Designing a Nanobody Against a Putative Restriction Endonuclease Domain-Containing Protein

The target is a bacterial protein annotated as a putative restriction endonuclease domain-containing protein, and the binder is a nanobody; in both, residues are numbered sequentially along the chain shown.

Target sequence: MRPDWVCEVLSPSTARNHRVKKMRVYQRCGVPHYWIVDPEDQTLTVHRWTSEGYLLVLAAERGERVRAEPFGEVELEMDALFGDEAT

Starting nanobody sequence: QVQLQESGGGLVQAGGSLRLSCAASGSISVILSTGWYRQAPGKQRELLASILIDDYTKYADSVKDRFTISRDNAKNTVYLQINSLKPEDTAVYYCNSLVILRDRSISNYWGQGTQVTVSS

This is the structural model for those sequences.
């Protein structure tokens, strides 16, 4: 069964090999939406499947409010994803 | 929609340990992240530890040797094991989760907090 959305959280020690292998699988399976979360850089990138490869449709960092597909009807506060250090 | 319920706080002697729990219930599709925070009287709330969807964990330097965050996906519960407690750890401890709801909206939720009091 193919999920319609996947989210990968990067690990510094395995990020390159893990990401390349998983991206190939997701592309082959046609997973429509693919998120990469980098907790070290505190960034989110959102990718949309196309037959020619994943298209980067959003890049966001801490401090931003964004609409990230497939959940674009509401705003995501990036501080909420990474932990609210300034309250 | 979603409720977070902390438990496991209380009065404990210095050097002791507690395991705090943050149980989530309601219209949850996915929990993207959960953080444990504390706030002592007169101080700003501080992030202690967080755990993300793939079990990536992060700790504040001040607590990384004594605190451990973990998750039981079957119970929708995140734990904070707090060891070698000192009077300075006295605070209200809160959890916060970023949640994707069943209707595909995304929201933050805070628990009500659980008091931890460490006596000398």
């Amino acid at each position: 069964m193919r999920p319609d959305w996947v989210c990968e959280v990067l690990s510094p020690s395995t990020a390159r090999n893990h990401r390349v292998k998983k991206m190939r699988v997701y592309q082959r399976c046609g997973v429509p939406h693919y998120w990469i979360v980098d907790p070290e850089d505190q960034t989110l990138t959102v990718h949309r499947w196309t037959s020619e490869g994943y298209l980067l449709v959003l890049a966001a960092e801490r401090g931003e409010r964004v609409r990230a597909e497939p959940f674009g009807e509401v705003e995501l506060e990036m501080d909420a994803l990474f932990g609210d250090e300034a309250t | 929609q979603v409720q977070l319920q902390e438990s496991g706080g209380g009065l404990v002697q210095a050097g002791g340990s507690l395991r705090l729990s943050c149980a989530a219930s309601g219209s949850i599709s996915v929990i993207l992240s959960t953080g444990w925070y504390r706030q002592a009287p007169g101080k700003q709330r501080e992030l202690l530890a967080s755990i993300l969807i793939d079990d990536y964990t992060k700790y504040a330097d001040s607590v990384k040797d004594r605190f451990t965050i973990s998750r039981d996906n079957a119970k929708n519960t995140v734990y904070l094991q707090i060891n070698s407690l000192k009077p300075e750890d006295t605070a209200v401890y809160y959890c916060n989760s970023l949640v994707i709801l069943r209707d595909r909206s995304i929201s933050n939720y805070w628990g009500q907090g659980t008091q931890v009091t460490v006596s000398s």

Every structure and every binding effect described here is computed, and none has been measured.

1. The first design pairs L32Q in CDR1 with L98Y in CDR3. In the starting nanobody, Leu32 packs against the target's Trp5, while Leu98 nestles among the target's Leu76, Ala80 and Leu81. Can an amide and a phenol take over from two leucines? Predicted affinity is much lower, and the model no longer places the nanobody with confidence, so there are no new contacts to read. Probably the polar groups suit these greasy surroundings poorly, though the pair cannot be separated. The starting nanobody remains the best design so far.

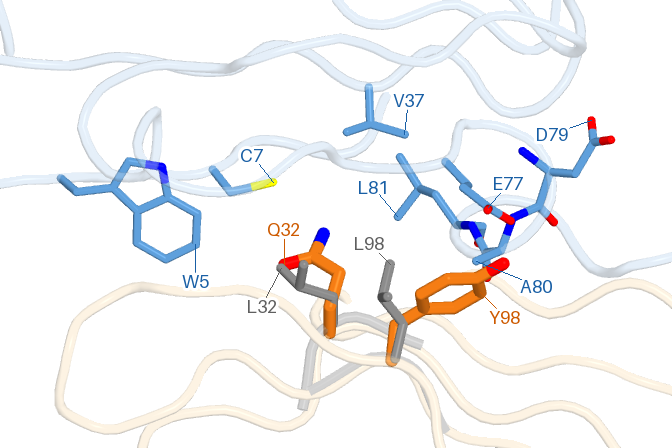
L32Q and L98Y laid onto the earlier design's pose, near target residues Trp5, Ala80 and Leu81, with old side chains gray, new ones orange and the target's residues blue. Dashes in these pictures mark polar contacts in a single prediction; the description keeps to bonds found in a majority of the models.

2. Next come S33V in CDR1 and D54Y in CDR2. Ser33 hydrogen-bonds to the backbone of the target's Ala80 and Leu81, and Asp54 does the same to the backbone of Val9. What happens when both side chains are exchanged? The predicted effect is strongly negative, again without a trustworthy pose. Valine's side chain cannot hydrogen-bond, and tyrosine is far bulkier than aspartate, so lost polar anchoring is a reasonable inference. Neither substitution is kept.

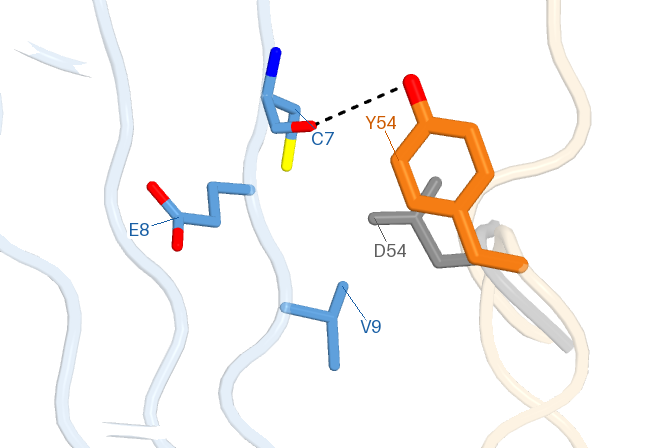
D54Y near the target's Cys7, Glu8 and Val9.

3. Now Y56Q in CDR2 joins I100F in CDR3. Tyr56 lies against the target's Val9 and Pro39; Ile100 sits against Trp5 and Phe71. Does the interface need an aromatic ring at 56, and does it have room for one at 100? This design is a far poorer predicted binder, and its pose is too uncertain to interpret. Glutamine gives up the ring that covered Val9 and Pro39, which may contribute, but I100F could be equally to blame. The starting nanobody still leads.

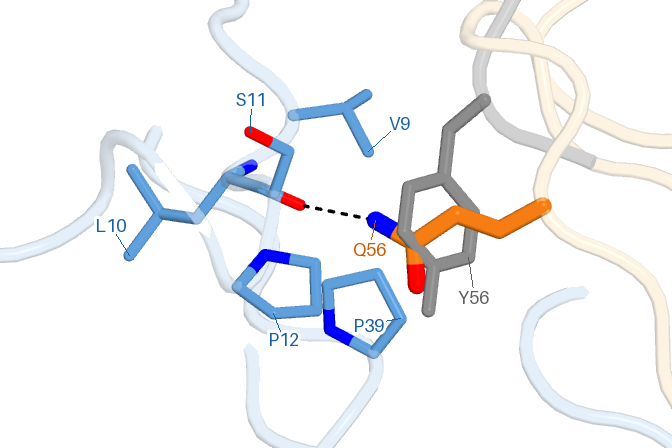
Y56Q near the target's Val9 and Pro39.

4. L32P in CDR1 is combined with L52Q in CDR2. Leu32 rests on the target's Trp5, and Leu52 on Val9. Would a rigid proline and a polar glutamine serve as well? The pair is predicted to be very harmful, and the complex cannot be modelled reliably. Proline restricts the loop's backbone and glutamine brings polarity to a hydrophobic spot; either could be responsible. Both are dropped.

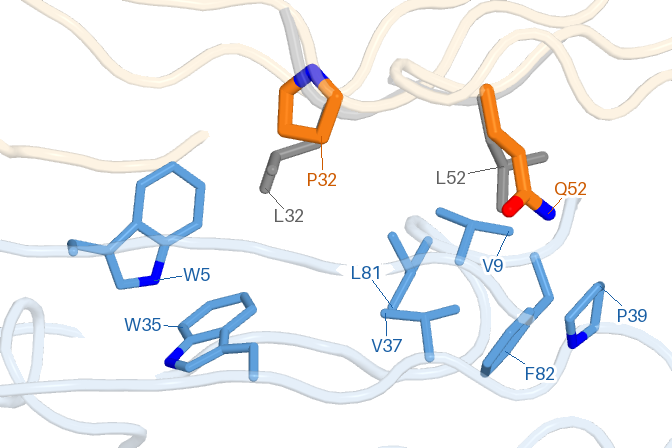
L32P and L52Q laid onto the earlier design's pose, near the target's Trp5, Val9 and Phe82.

5. I53L in CDR2 comes with R102I in CDR3. Ile53 packs on the target's Trp5, while Arg102 has no lasting contact with the target. Does merely moving a branch in one side chain, and removing a charge from another, matter? The predicted effect is positive. Leu53 now packs on Cys7 instead of Trp5, and Ile102 still touches nothing on the target. Leucine keeps the hydrophobic character that suits this patch, but the contacts do not show which substitution helps. Both are carried forward in the new best design so far.

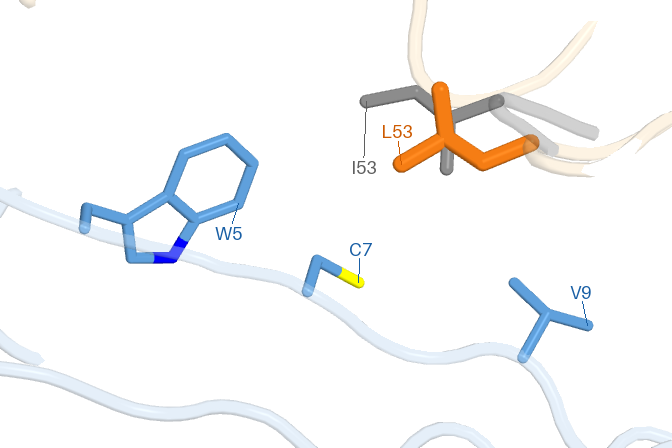
I53L near the target's Trp5, Cys7 and Val9.

6. On that background, L52W and Y56A change two CDR2 neighbors. Leu52 makes light contact with the target's Val9, Val37, Pro39, Leu81 and Phe82, and Tyr56 covers Val9 and Pro39. Can a large ring at 52 make up for a tiny side chain at 56? By the score this design is far inferior, and no dependable pose emerges. Tryptophan may be too big for its site, while alanine is too small to replace tyrosine's surface. The previous best stands.

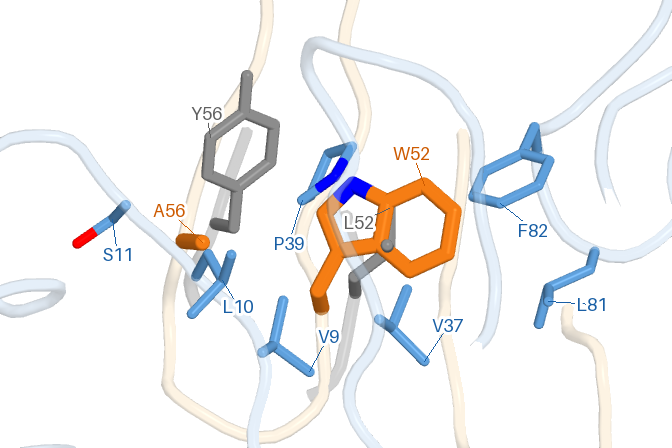
L52W and Y56A near the target's Val9, Pro39 and Phe82.

7. I28V in CDR1 and V99L in CDR3 are both swaps between aliphatic residues. Neither Ile28 nor Val99 has a steady contact with the target. Should such changes register at all? They are predicted to be harmless, leaving affinity about where it was. Val28 and Leu99 also stay clear of the target, which fits the small effect. With no gain, the pair is not adopted.

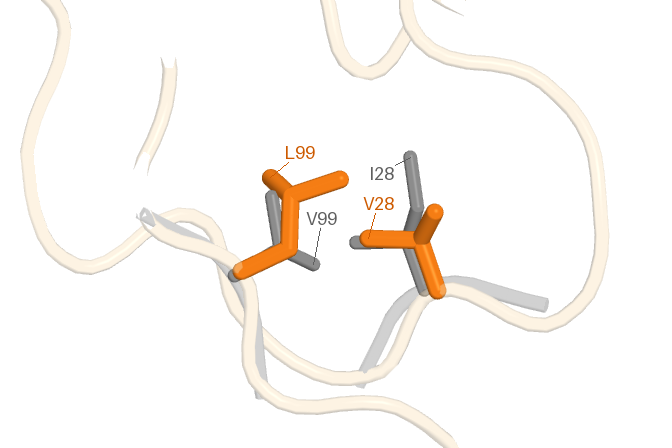
I28V and V99L, with no target residue close enough to be drawn.

8. R104I and N108Y both fall in CDR3. Arg104 forms a salt bridge with the target's Asp4 and packs on Pro70 and Phe71; Asn108 packs on Ala80. Is the charge at 104 worth more than a greasy side chain? Predicted affinity is lower. Ile104 keeps only Phe71, and Tyr108 still packs on Ala80. Ser33 loses its hydrogen bond to the backbone of Leu81, although Tyr37 and Ser50 gain bonds to the backbone of Ala86 and Gly83. Losing the charge pair with Asp4 is a likely cost, but N108Y shares the result. Arg104 and Asn108 stay.

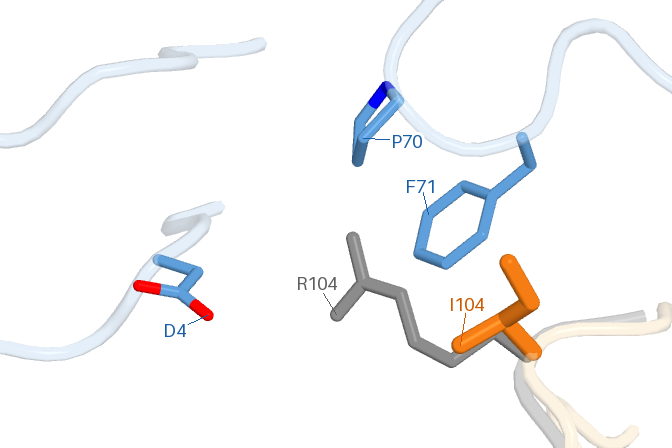
R104I near the target's Asp4, Pro70 and Phe71.

9. Y56F in CDR2 removes only a hydroxyl, and S105D in CDR3 adds a negative charge. Tyr56 packs on the target's Val9 and Pro39, while Ser105 just grazes Val74. How much can such modest changes do? This is a much poorer predicted binder. Yet Phe56 keeps both of its neighbors, and Asp105 packs more firmly on Val74. The contacts do not explain the drop; a charge set against a hydrophobic valine is one possibility. The best design so far is unchanged.

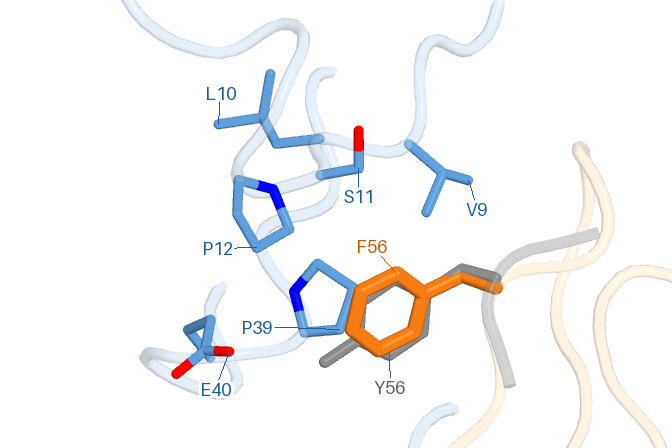
Y56F near the target's Val9, Pro39 and Glu40.

10. L52N in CDR2 is tried with L98R in CDR3. Leu52 lightly touches a hydrophobic group that includes the target's Val37 and Phe82, and Leu98 packs on Leu76, Ala80 and Leu81. Will these sites accept an amide and a positive charge? The predicted effect is heavily negative, with no pose to rely on. Both replacements put polar groups where the target offers mostly hydrophobic surface, a plausible cause. Both leucines are retained.

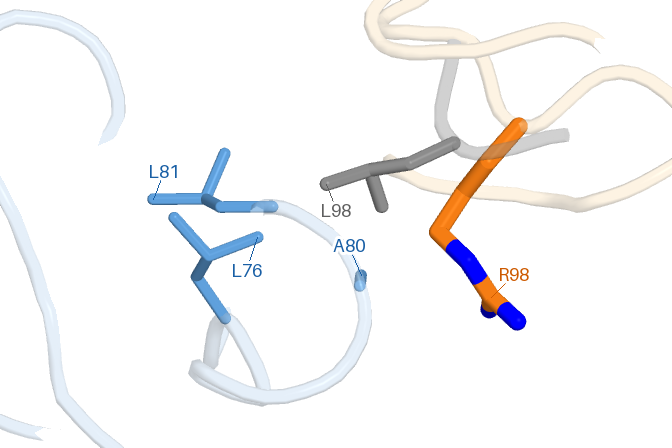
L98R near the target's Leu76, Ala80 and Leu81.

11. L98R returns, this time beside Y56F. The starting contacts are familiar: Leu98 against the target's Leu76, Ala80 and Leu81, and Tyr56 against Val9 and Pro39. Could arginine find an acidic partner here? It does, yet the design is predicted to be far worse. Arg98 forms a salt bridge with Asp84 and still packs on Ala80, but the whole pose shifts: Leu32 leaves Trp5 for Ala80, and Ser33 loses its bond to the backbone of Leu81. Perhaps the new charge pair does not repay the lost hydrophobic packing. Neither substitution is kept.

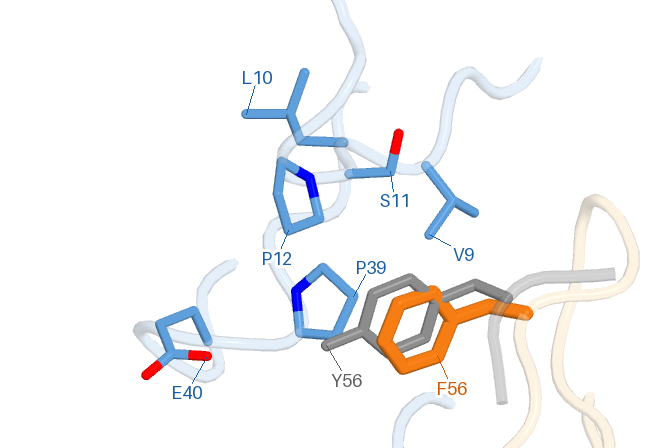
Y56F near the target's Val9, Pro39 and Glu40.

12. S33N in CDR1 meets R104F in CDR3. Ser33 hydrogen-bonds to the backbone of the target's Ala80 and Leu81; Arg104 pairs with Asp4 and packs on Pro70 and Phe71. Can a larger polar residue and an aromatic ring do these jobs? Predicted affinity falls sharply. Asn33 keeps both hydrogen bonds, while Phe104 holds Phe71 but loses the salt bridge. Elsewhere, Leu98 loses Leu76 and Ile100 loses Trp5. The missing charge pair is a reasonable suspect, with asparagine's extra bulk not excluded. The best design so far keeps its place.

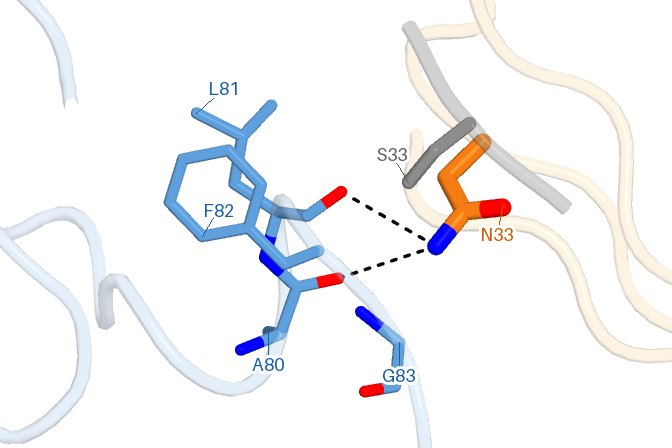
S33N near the target's Ala80, Leu81 and Phe82.

13. Y56W in CDR2 is matched with N108M in CDR3. Tyr56 lies on the target's Val9 and Pro39, and Asn108 packs on Ala80. Is a bigger ring, or a greasier partner for alanine, an advantage? The pair is predicted to be harmful, though less drastically than many before it. Trp56 preserves both contacts, whereas Met108 only skims Ala80. That weaker packing may matter, but the substitutions cannot be told apart. Both are set aside.

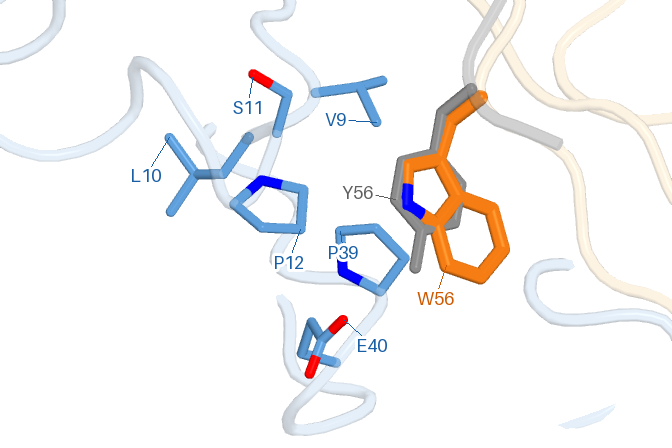
Y56W near the target's Val9, Pro39 and Glu40.

14. L32H in CDR1 and S50K in CDR2 come together. Leu32 packs on the target's Trp5, and Ser50 lightly brushes Phe82. Would histidine's ring suit tryptophan, and is there space for lysine? By the score the design is greatly inferior, and the modelled placement is unreliable. Histidine is more polar than leucine, and lysine brings length and charge close to Phe82; either may disturb the fit. The earlier residues remain.

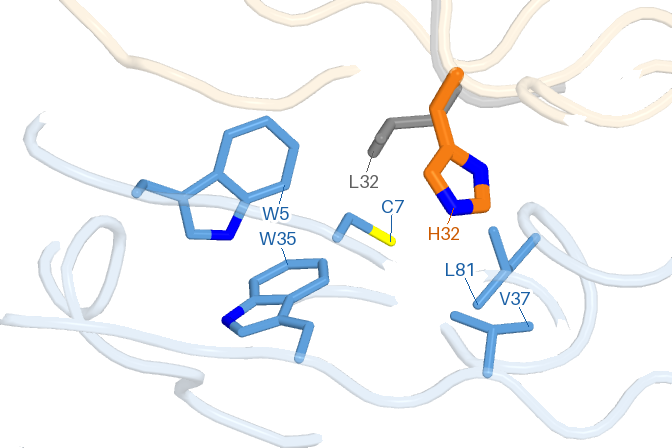
L32H laid onto the earlier design's pose, near the target's Trp5, Cys7 and Leu81.

15. L52F and D54I both alter CDR2. Leu52 has light contacts with the target's Val9, Val37, Pro39, Leu81 and Phe82, and Asp54 hydrogen-bonds to the backbone of Val9. Can more hydrophobic surface outweigh a lost polar contact? This is a poorer predicted binder. Phe52 does pack on Pro39 and Phe82, and Lys58 gains a bond to the backbone of Pro39, but Ile54 touches nothing steadily and Ser33 loses its bond to the backbone of Ala80. The lost hydrogen bonds plausibly outweigh the added packing. The best design so far holds.

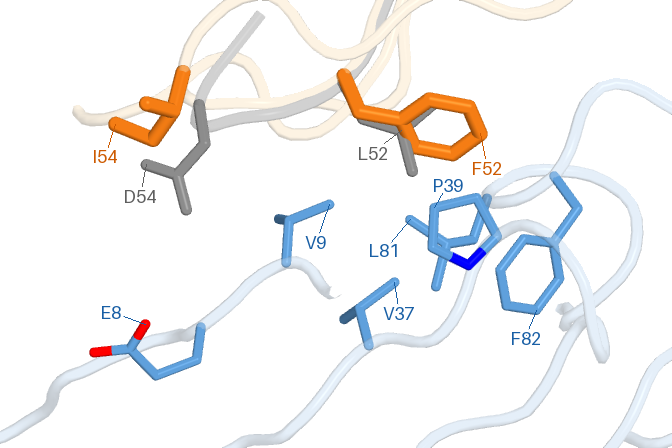
L52F and D54I near the target's Val9, Pro39 and Phe82.

16. Two tryptophans arrive at once, D54W in CDR2 and N108W in CDR3. Asp54 hydrogen-bonds to the backbone of the target's Val9, and Asn108 packs on Ala80. Might large aromatic surfaces strengthen the grip? Predicted affinity is far lower, with no confident placement. Tryptophan lacks the carboxylate that Asp54 uses, and its bulk may not fit at either site. Neither is carried forward.

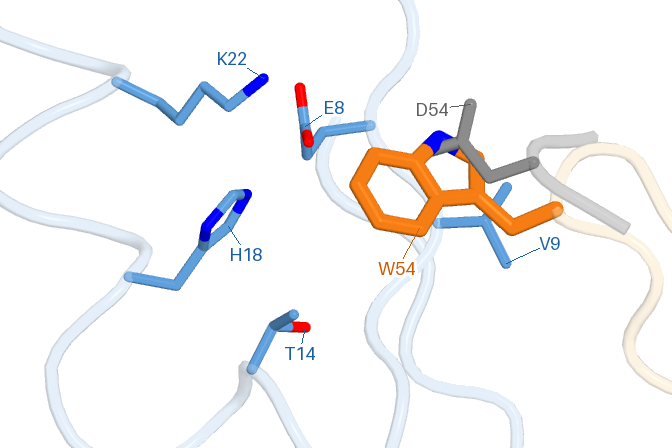
D54W near the target's Glu8, Val9 and Lys22.

17. L52I in CDR2 is coupled with S107R in CDR3. Leu52 lightly touches the target's Val9, Val37, Pro39, Leu81 and Phe82; Ser107 has no steady contact. What can a relocated branch and a new positive charge change? The design is superior by the score, so both substitutions are kept. Ile52 packs on Phe82, and Arg107 grazes Val74. Leu32 now packs on Leu81 and Asp55 on Val9, though Tyr56 gives up Val9. Isoleucine's hydrophobic shape may suit the site better, but S107R could share the credit.

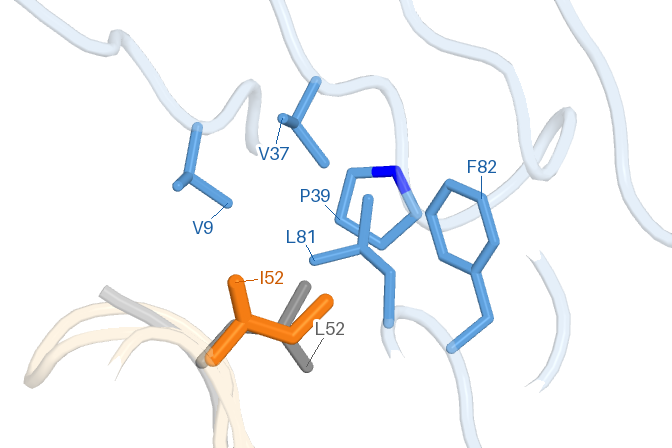
L52I near the target's Val9, Pro39 and Phe82.

The best design overall is this last one, carrying I53L, R102I, L52I and S107R. Its predicted affinity is much higher than that of the starting nanobody, and its modelled interface earns moderate confidence.

Final nanobody sequence: QVQLQESGGGLVQAGGSLRLSCAASGSISVILSTGWYRQAPGKQRELLASIILDDYTKYADSVKDRFTISRDNAKNTVYLQINSLKPEDTAVYYCNSLVILIDRSIRNYWGQGTQVTVSS

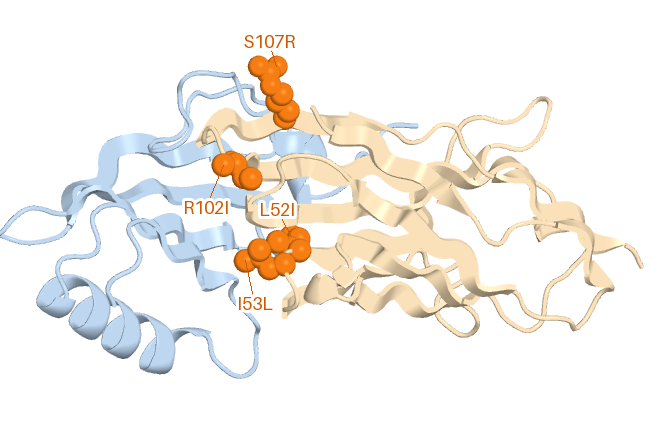
The whole final complex, with the target pale blue, the nanobody pale orange and the side chains that differ from the start shown as orange spheres.

What does this target want from a binder? The predictions favor aliphatic side chains at 32, 52, 53 and 98, facing a largely hydrophobic surface that includes the target's Trp5, Cys7, Leu76, Leu81 and Phe82. Polar or charged replacements at 32, 52 and 98 all accompany large predicted losses, and larger rings at 52 also do poorly. Ile100 appears worth keeping against Trp5 and Phe71, though only one alternative is tried.

Polar anchors seem to matter too: a small serine at 33 for the backbone of Ala80 and Leu81, and a positive arginine at 104 for Asp4. Asp54 is best left alone, even though its bond to Val9 is absent from the final model's contacts. Tyrosine at 56 and asparagine at 108 outlast every replacement tried. Since all substitutions come in pairs, these are leanings rather than isolated effects. What the predictions advise against is polarity in the greasy patches, loss of the charge facing Asp4, and bulk added simply to gain surface.